Notes on a minibinder for an MmcQ/YjbR family protein

The surface covered here belongs to an MmcQ/YjbR family DNA-binding protein from Bacteroidota. It is a mixed patch of strands and loops, with exposed aromatic rings set among several lysines, so it offers both greasy and positively charged ground. The binder is a small helical protein of 85 residues. Structures and outcomes alike are computed, not measured, and any of these predictions may be mistaken.

Target sequence: MDTDTMRDFCLSLKQTTEDIKWDHLCFCVGAKMYIITGFEDNSPTSFKVPEEDFDALTSREGIVQAAHFAKRQWVTVMQRNKLKPKEWEHYINQSYEMVKQKLTKKLRGELGL
Starting binder sequence: MLSAERVKEIFREEVGPKLREKFNASEEEIEGGAEFAKLMLKEAGGDVKRFVEELLAFVEMADPDDPEQKYAMLYLAKAVLRLNQ

Backbone model:
């Protein structure tokens, strides 16, 4: 999934905002990050995963614990071609939903989530 | 001005012992935290106030579900402010 396609998919998710931080492209909901990626098409990309997916994902070549993120909660896919396009759509949406569900009830109400 | 070497030293000496005591953090984890502090300092251009702001931004944006990481970032911000008054 190239950067433009990933960006378009993330921005299609309700209330997603885009930010540039730490020389990376960050997509957030309610000011909370759910995916962070480099600018190049095959850049390392990190997202939040449920506990039950962590071991399965990190057993795959090129997928590791995300450096500097919570242990067993975030993975980095070192090259975007390590996941198929449907897998990207699944994991991006899952990370978005996990982060969205952790927002306060007040904030979700304010954002129409 | 806060240097890369100084911020890593602050993390190791001020934050590291607390992480070992409170969270049983390994030496590898503490050194990883020191390297992360250096990364955040690069974003801030060595400015103490901006460095603290970047730490707080990361805590806010990255998700506070890791109490160890949240503690490390917040305590580092406090230590840097105290030691660079």
């Amino acid at each position: 999934m190239d950067t433009d396609t990933m960006r378009d998919f993330c921005l299609s998710l309700k209330q997603t905002t885009e930010d540039i931080k730490w020389d990376h492209l960050c997509f957030c909901v309610g000011a909370k990050m759910y995916i962070i990626t480099g600018f190049e098409d095959n850049s390392p990309t990190s997202f939040k995963v449920p506990e039950e997916d962590f071991d399965a994902l990190t057993s795959r070549e090129g997928i590791v614990q995300a450096a500097h993120f919570a242990k067993r909660q975030w993975v980095t896919v070192m090259q975007r071609n390590k996941l198929k396009p449907k897998e990207w759509e699944h994991y991006i949406n899952q990370s978005y939903e996990m982060v969205k569900q952790k927002l306060t009830k007040k904030l979700r109400g304010e954002l129409g989530l | 001005m806060l240097s890369a070497e100084r911020v890593k030293e602050i993390f190791r000496e001020e934050v590291g012992p607390k992480l070992r005591e409170k969270f049983n953090a390994s030496e590898e984890e503490i050194e990883g935290g020191a390297e992360f502090a250096k990364l955040m300092l690069k974003e801030a251009g060595g400015d103490v106030k901006r460095f603290v702001e970047e730490l707080l931004a990361f805590v806010e944006m990255a998700d506070p579900d890791d109490p160890e990481q949240k503690y490390a970032m917040l305590y580092l911000a406090k230590a840097v402010l105290r030691l660079n008054q």

On the target, Lys21, Lys32, Met33 and Lys48 lie in strands, while Trp22, Asp23, His68, Phe69, Ala70 and Lys71 lie in loops. In the starting model, binder helix 2 sends Phe36 to His68 and Met40 to Trp22. Helix 3 lays Phe58 and Met61 on the aromatic patch and points Glu54 at Lys21. Asp63 and Asp65, in the loop after helix 3, face target Lys48. This design is the first reference.

The first variant carries Glu68Leu + Gln69Tyr, both on helix 4. Glu68 only grazes target Lys71, whereas the Gln69 side chain hydrogen-bonds to the backbone of His68 and Ala70 and rests on Phe69. Predicted binding is essentially unchanged, and the reference stays. Leu68 finds no steady partner, while Tyr69 lies against His68 and Phe69. Aromatic contact probably makes up for the lost hydrogen bonds.

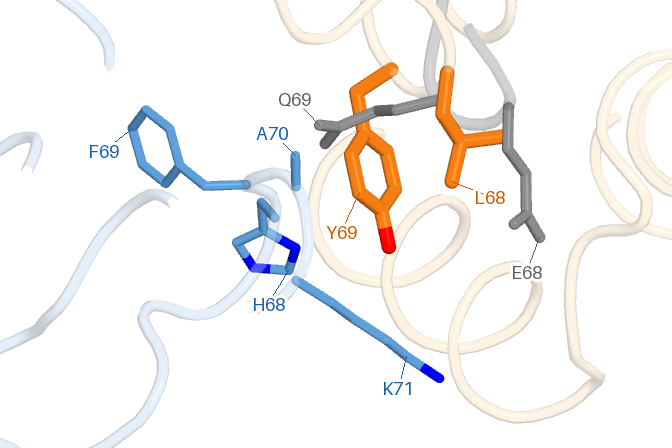
Glu68Leu and Gln69Tyr near target His68, Phe69, Ala70 and Lys71, with the old side chains gray, the new ones orange and the target blue. The close-ups each come from a single predicted structure, whose polar contacts are dashed; some don't hold up in repeat predictions, and the text doesn't count them.

Next comes Phe36His + Met40Gln + Glu54Arg + Glu60Asp. In the reference, Phe36 covers His68, Met40 covers Trp22, Glu54 pairs with Lys21 and hydrogen-bonds to Trp22, and Glu60 holds Lys32 by a salt bridge and a backbone hydrogen bond. Predicted binding is reduced, so none of the four is kept. The model no longer places the binder reliably, leaving no new contacts to read. Arg54 would put positive charge near Lys21, a likely contributor, though the edits are not separated.

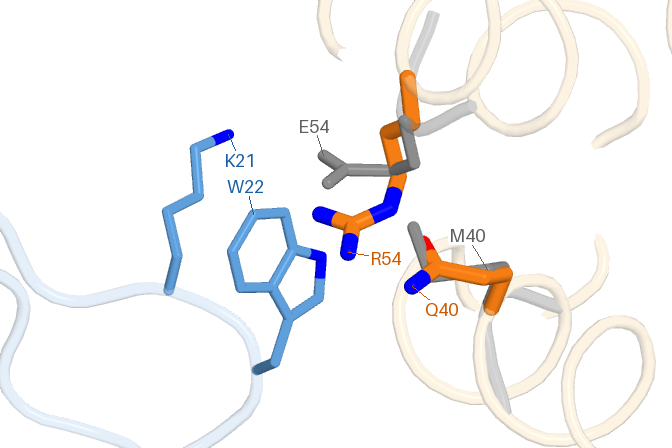
Met40Gln and Glu54Arg near target Lys21 and Trp22, with the variant laid onto the earlier design's pose.

Another variant combines Met40Phe + Glu54Phe + Gln69Phe, replacing a Trp22 contact, the Lys21 salt bridge and the side chain that bonds to the backbone of His68 and Ala70. Predicted binding is reduced, and the reference stands. The binding pose is again uncertain. Two polar partners give way to phenylalanines, which cannot replace a salt bridge or side-chain hydrogen bonds; that may explain part of the loss.

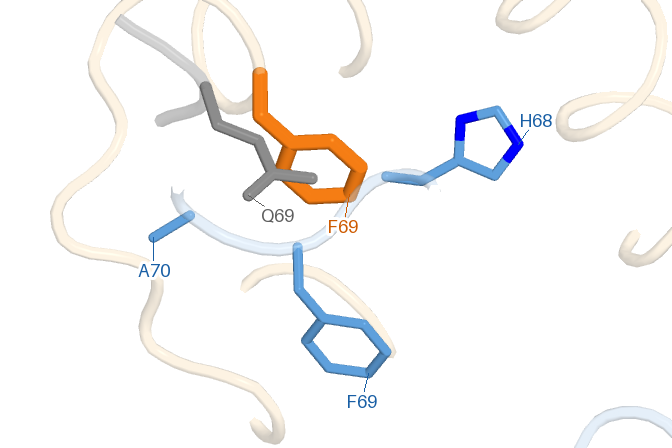
Gln69Phe near target His68, Phe69 and Ala70.

Met40Arg + Asp63Leu changes helix 2 and the loop after helix 3. Met40 touches Trp22, and Asp63 forms a salt bridge with Lys48. This pair leaves predicted binding reduced, and the reference is retained. No dependable new contacts emerge. Leu63 cannot pair with a lysine, and Arg40 brings charge to a position that had greasy contact, so either replacement could be responsible.

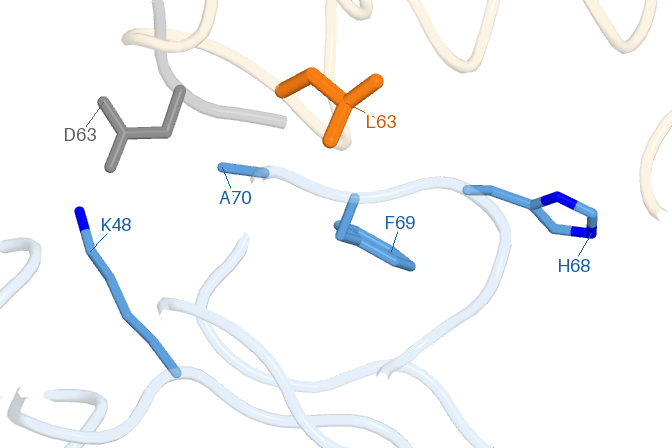
Asp63Leu near target Lys48, His68, Phe69 and Ala70.

Four positions change together in Phe36Tyr + Glu60Lys + Asp65Glu + Glu68Phe. Phe36 sits on His68, Glu60 pairs with Lys32, Asp65 reaches both Lys48 and Lys102, and Glu68 lies at the edge near Lys71. Predicted binding is reduced; the variant is set aside. Its placement on the target is unreliable. Lys60 reverses the charge facing Lys32, which probably hurts, but the other three replacements cannot be cleared.

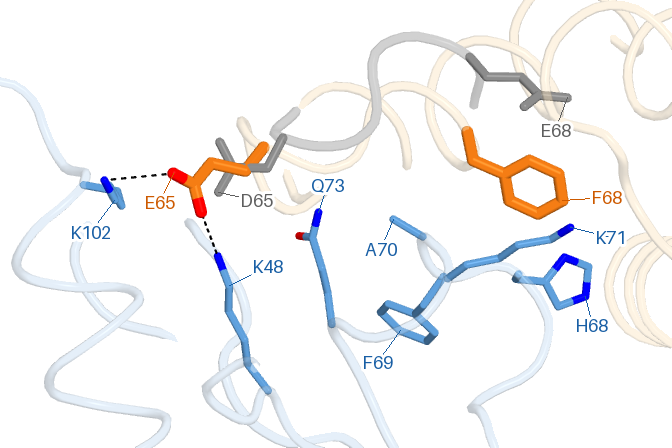
Asp65Glu and Glu68Phe near target Lys48, His68, Phe69, Ala70, Lys71, Gln73 and Lys102.

The following variant has Phe36Leu + Asp63Ala + Asp65Thr. It exchanges the aromatic ring on His68 for a smaller greasy side chain, and two acids facing Lys48 for neutral residues. Predicted binding is reduced, and the reference does not move. Where the new side chains would land is unclear. Losing two negative charges beside lysines is a plausible cause, with the lost ring perhaps adding to it.

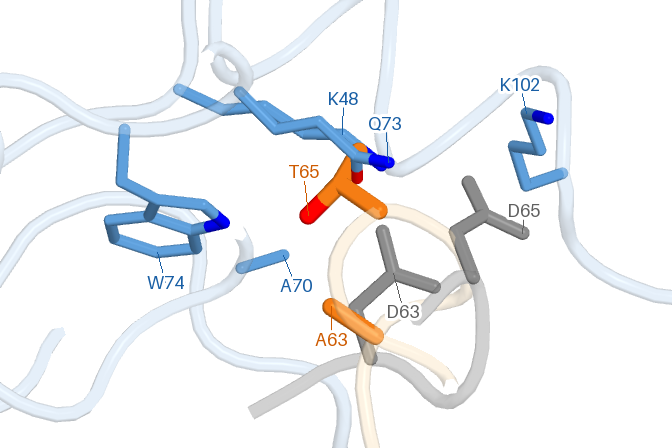
Asp63Ala and Asp65Thr near target Lys48, Ala70, Gln73, Trp74 and Lys102, with the variant laid onto the earlier design's pose.

In Met40Ile + Glu43Ala + Met61Glu + Pro64Gln, three helix positions and one loop position change. Met40, Glu43 and Met61 all pack against Trp22; Met61 also touches Lys21 and shares a backbone hydrogen bond with Met33, while Pro64 just reaches Lys32. The replacements leave predicted binding reduced and are not carried forward. The new interface is not resolved. Glu61 puts a charge into a largely greasy contact, one likely reason among several possible ones.

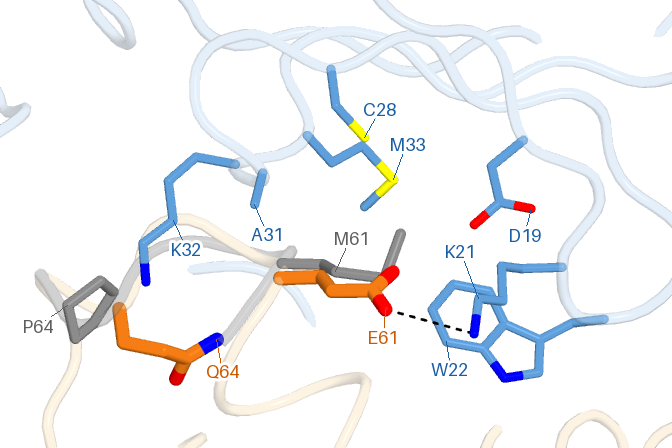
Met61Glu and Pro64Gln near target Asp19, Lys21, Trp22, Cys28, Ala31, Lys32 and Met33.

Phe36Tyr + Glu54Phe + Asp65Glu revisits three contact positions: the ring on His68, the acid paired with Lys21, and the loop acid beside Lys48 and Lys102. Again the reference holds, with predicted binding reduced. No trustworthy pose is available. Phe54 gives up the negative charge facing Lys21, which probably matters, although Tyr36 and Glu65 may also contribute.

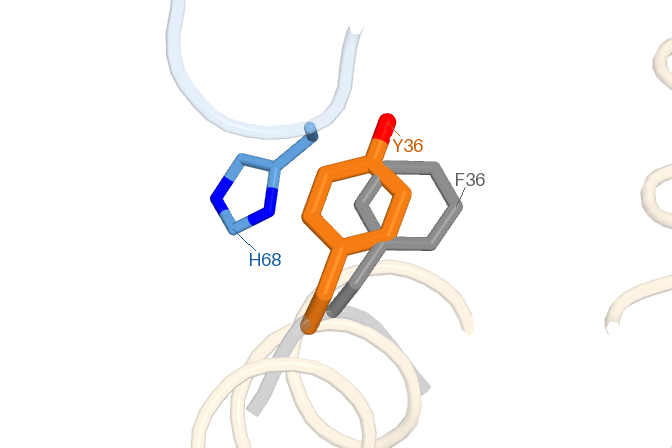
Phe36Tyr near target His68, with the variant laid onto the earlier design's pose.

Phe11Tyr + Ala62Ser places one replacement on helix 1, away from the target, and one on helix 3, where Ala62 brushes Met33 and Phe69. Predicted binding is improved, so both replacements enter the reference. Ser62 now rests on Phe69, while the unchanged Gln69 loses its contact there. Tyr11 still touches nothing on the target. These small shifts do not clearly explain the gain, nor do they show which replacement matters.

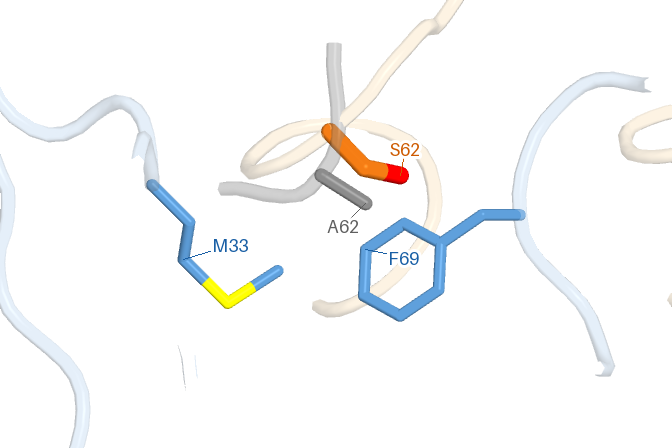
Ala62Ser near target Met33 and Phe69.

On this new reference, Gly33Ala + Met40Phe + Glu43Arg + Glu68Leu is modelled. Gly33 lightly meets His68, Met40 lies on Trp22, Glu43 packs there and hydrogen-bonds to the Trp22 backbone, and Glu68 now forms a salt bridge with Lys71. Predicted binding is reduced, and the reference stays. Phe40 keeps the Trp22 contact and Arg43 gains a salt bridge with Asp23, but Leu68 has no steady contact and Glu29 loses its salt bridge with Lys71. Weaker charge pairing at Lys71 may outweigh the gain at Asp23.

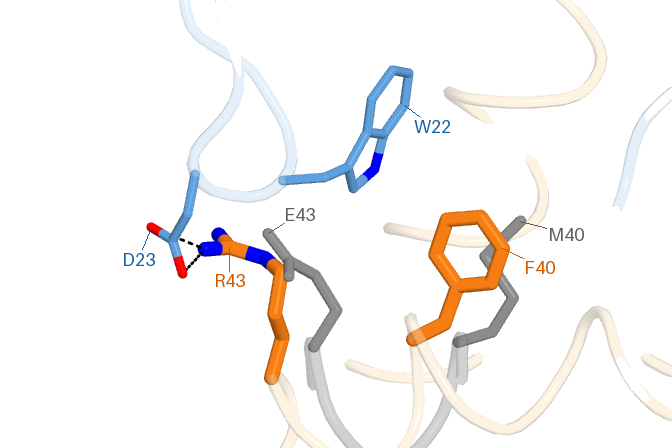
Met40Phe and Glu43Arg near target Trp22 and Asp23, with the old binder laid onto the new pose.

Met61Lys + Gln69Tyr + Lys70Ser follows. Met61 packs on Lys21, Trp22 and Met33, the Gln69 side chain bonds to the His68 backbone, and Lys70 lies off the interface. Predicted binding is strongly reduced, and all three replacements are dropped. The model gives no reliable new contacts. Lys61 places positive charge near Lys21 in place of a greasy side chain, a probable but unisolated cause.

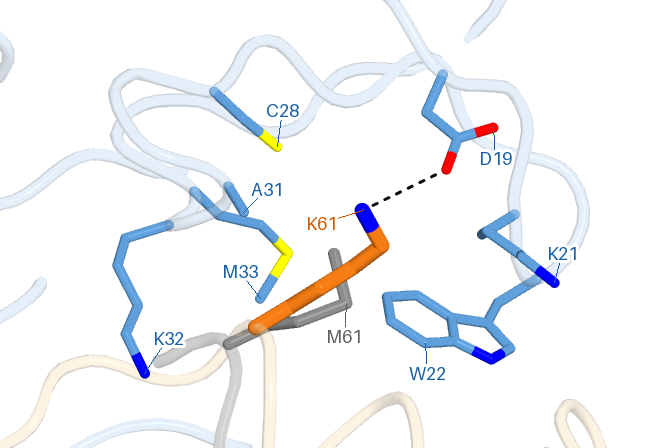
Met61Lys near target Asp19, Lys21, Trp22, Cys28, Ala31, Lys32 and Met33.

The variant Gly33His + Glu60Gln + Asp63Gln removes two acids and adds a ring. Glu60 holds Lys32 by salt bridge and backbone hydrogen bond; Asp63 pairs with Lys48, touches Ala70 and hydrogen-bonds to Trp74. Predicted binding is about unchanged, and the reference is kept. His33 packs on and hydrogen-bonds to His68, Gln60 keeps its backbone bond, and Gln63 moves onto Lys32, while Met61 loses contact with Lys21 and Met33. The new His68 contacts may offset the lost charge pairs.

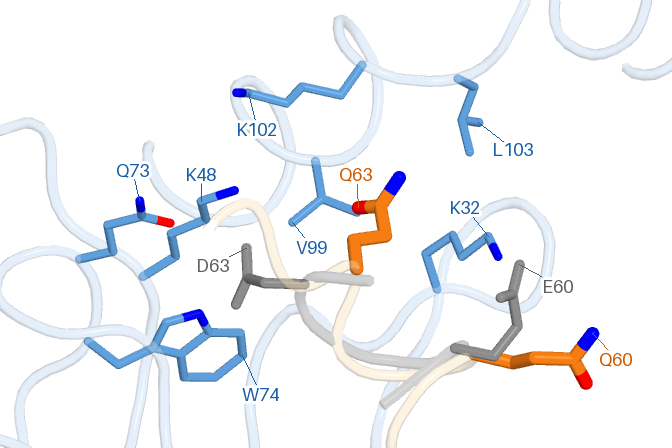
Glu60Gln and Asp63Gln near target Lys32, Lys48, Gln73, Trp74, Val99, Lys102 and Leu103.

Met40Ala + Val52Ile trims the side chain lying on Trp22 and enlarges one on helix 3 that has no target contact. Predicted binding is improved, and both replacements join the reference. Ala40 only skims Trp22, but the unchanged Phe36 now packs there as well. The smaller residue may make room for that aromatic contact, though the share owed to Ile52 is unknown.

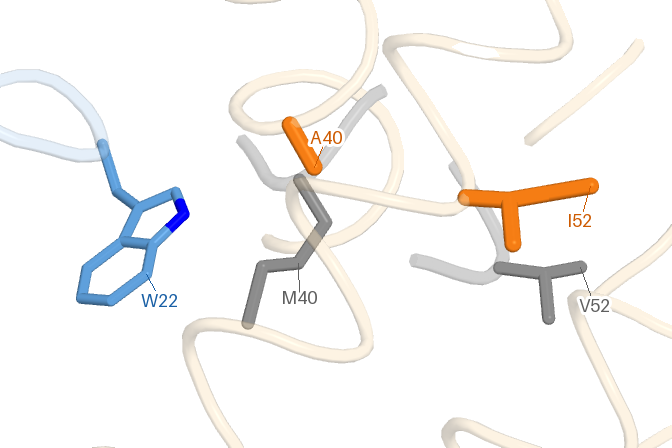
Met40Ala and Val52Ile near target Trp22.

Leu39Gln + Ala40Leu alters neighbors on helix 2. Leu39 sits at the margin of Trp22 and Asp23, and Ala40 barely meets Trp22. With these replacements predicted binding is reduced, so Leu39 and Ala40 remain. Leu40 packs on Trp22, Gln39 finds no steady partner, and Phe36 loses its Trp22 contact. The bulkier Leu40 may displace the aromatic ring, while polar Gln39 could add to the loss.

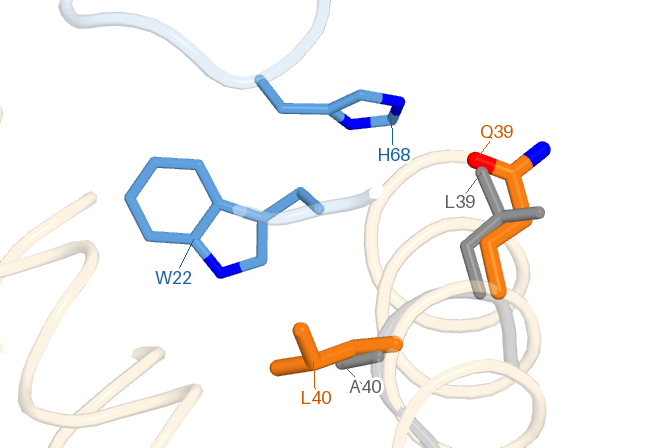
Leu39Gln and Ala40Leu near target Trp22 and His68, with the old binder laid onto the new pose.

Three positions change in Leu39Val + Glu60Met + Ser62Val. Leu39 borders Trp22 and Asp23, and Glu60 and Ser62 each make a backbone hydrogen bond to Lys32. Predicted binding is strongly reduced, and the reference stands. Val39 gains Trp22, Met60 keeps its backbone bond, and Val62 packs on Phe69 and Trp74. Yet Phe58 loses Met33, Met61 loses Lys21, and Asp63 loses its Lys48 salt bridge. Added greasy contact apparently does not repay those losses.

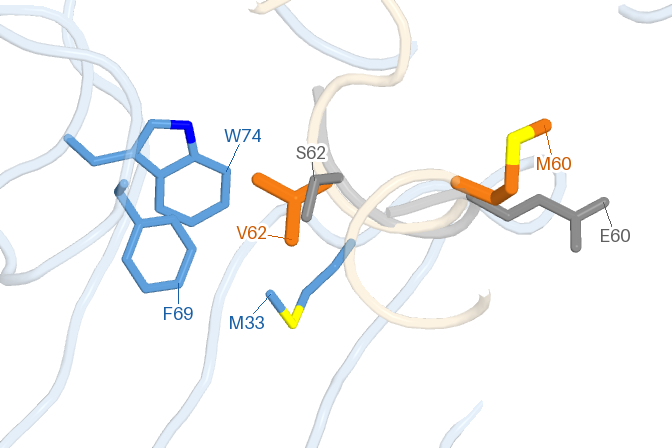
Glu60Met and Ser62Val near target Met33, Phe69 and Trp74.

Glu29Ser + Phe36Ile touches both ends of the helix 2 contact. Glu29 forms a salt bridge with Lys71; Phe36 packs on Trp22 and His68. Predicted binding is strongly reduced, leaving the reference as it was. The binder's placement is unsettled. Ser29 cannot supply the negative charge and Ile36 cannot supply the ring, so both losses may count.

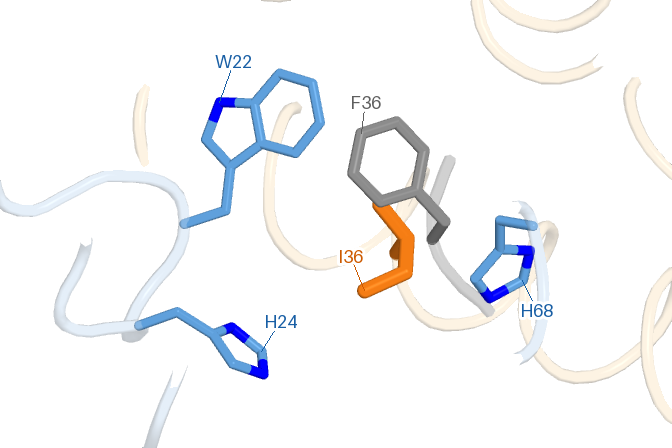
Phe36Ile near target Trp22, His24 and His68.

In Ile30Val + Gly45Asn + Lys49Glu + Ala57Lys, only residue 57 meets the target, with Ala57 brushing Lys21 and Trp22. Predicted binding is improved, and all four replacements are carried forward. Lys57 packs on Trp22 despite sitting near the like-charged Lys21. Glu29 also packs on Lys71, and Glu43 gains a salt bridge with Lys21. The longer side chain may help cover Trp22, but the other three replacements could share in the result.

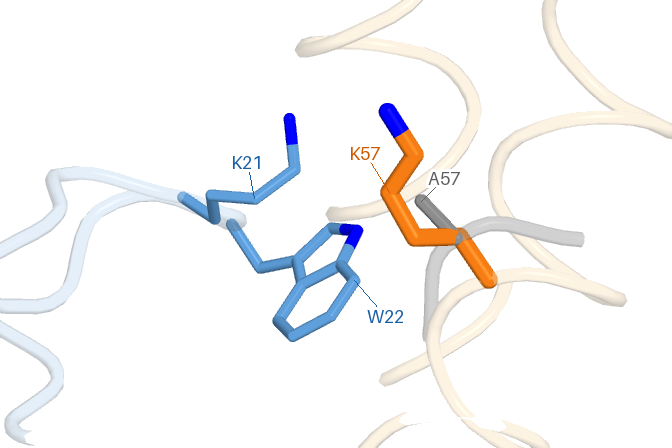
Ala57Lys near target Lys21 and Trp22.

Arg6Glu + Lys70Leu lies wholly outside the interface, on helices 1 and 4. Predicted binding is reduced, and neither replacement is adopted. Neither new residue touches the target, but Asp63 exchanges its Lys48 and Ala70 contacts for Lys32, and Asp65 gains Gln73 and Lys102. The contacts do not say why this rearrangement should be worse.

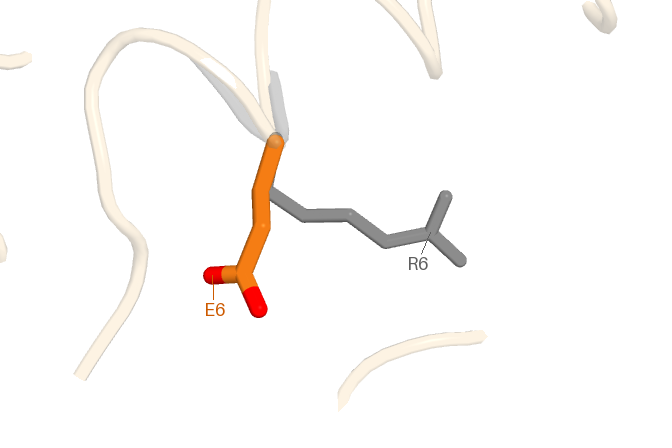
Arg6Glu on helix 1, with no target residue close enough to be drawn.

Glu53Lys + Lys70Leu + Leu76Thr also changes only residues without steady target contact, on helices 3 and 4. Predicted binding is improved, and all three enter the reference. No contact changes account for it. Leu70 appears in this variant and in the previous one with opposite outcomes, so its effect seems to depend on its companions.

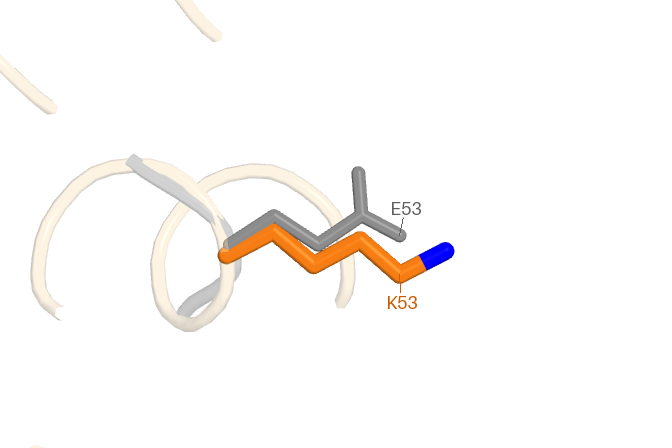
Glu53Lys on helix 3, with no target residue close enough to be drawn.

This reference is the best design overall, and its predicted binding is far better than the starting design's.

Final binder sequence: MLSAERVKEIYREEVGPKLREKFNASEEEVEGGAEFAKLALKEANGDVERFIKELLKFVEMSDPDDPEQLYAMLYTAKAVLRLNQ

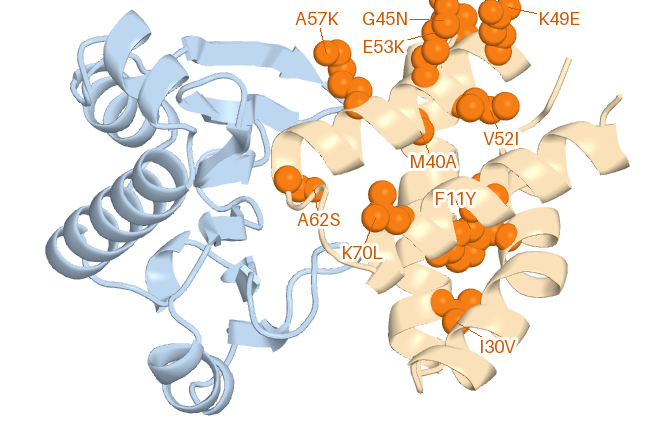
The whole final complex, with the target pale blue, the binder pale orange and the side chains that differ from the start shown as orange spheres.

The predictions favor a binder that covers the target's Trp22, His68 and Phe69 with greasy and aromatic side chains while meeting its lysines with acids. Position 36 favors phenylalanine: histidine, tyrosine, leucine and isoleucine all appear in weaker variants, though never alone. Position 40 favors a small residue that leaves Phe36 on Trp22. Leu39 and Met61 are best kept, and Phe58 adds an untested aromatic contact.

Among the acids, Glu29 faces Lys71, Glu43 and Glu54 face Lys21, and every replacement tried at these three positions comes with reduced predicted binding. Asp65 follows the same pattern, even against glutamate. Positions 60 and 63 are more forgiving, since glutamine at both, alongside His33, leaves the prediction unchanged. Positions 68 and 69 give mixed results and support no firm rule. Serine suits position 62 better than valine in the variants tried.

What to avoid is positive charge at positions 54, 60 or 61, greasy residues in place of the acids facing lysines, and bulk at 40 that costs Phe36 its place. Lys57 shows that a lysine can still fit when it also packs on Trp22. Because most replacements were tested together, these remain leanings of the model, and each deserves a test of its own.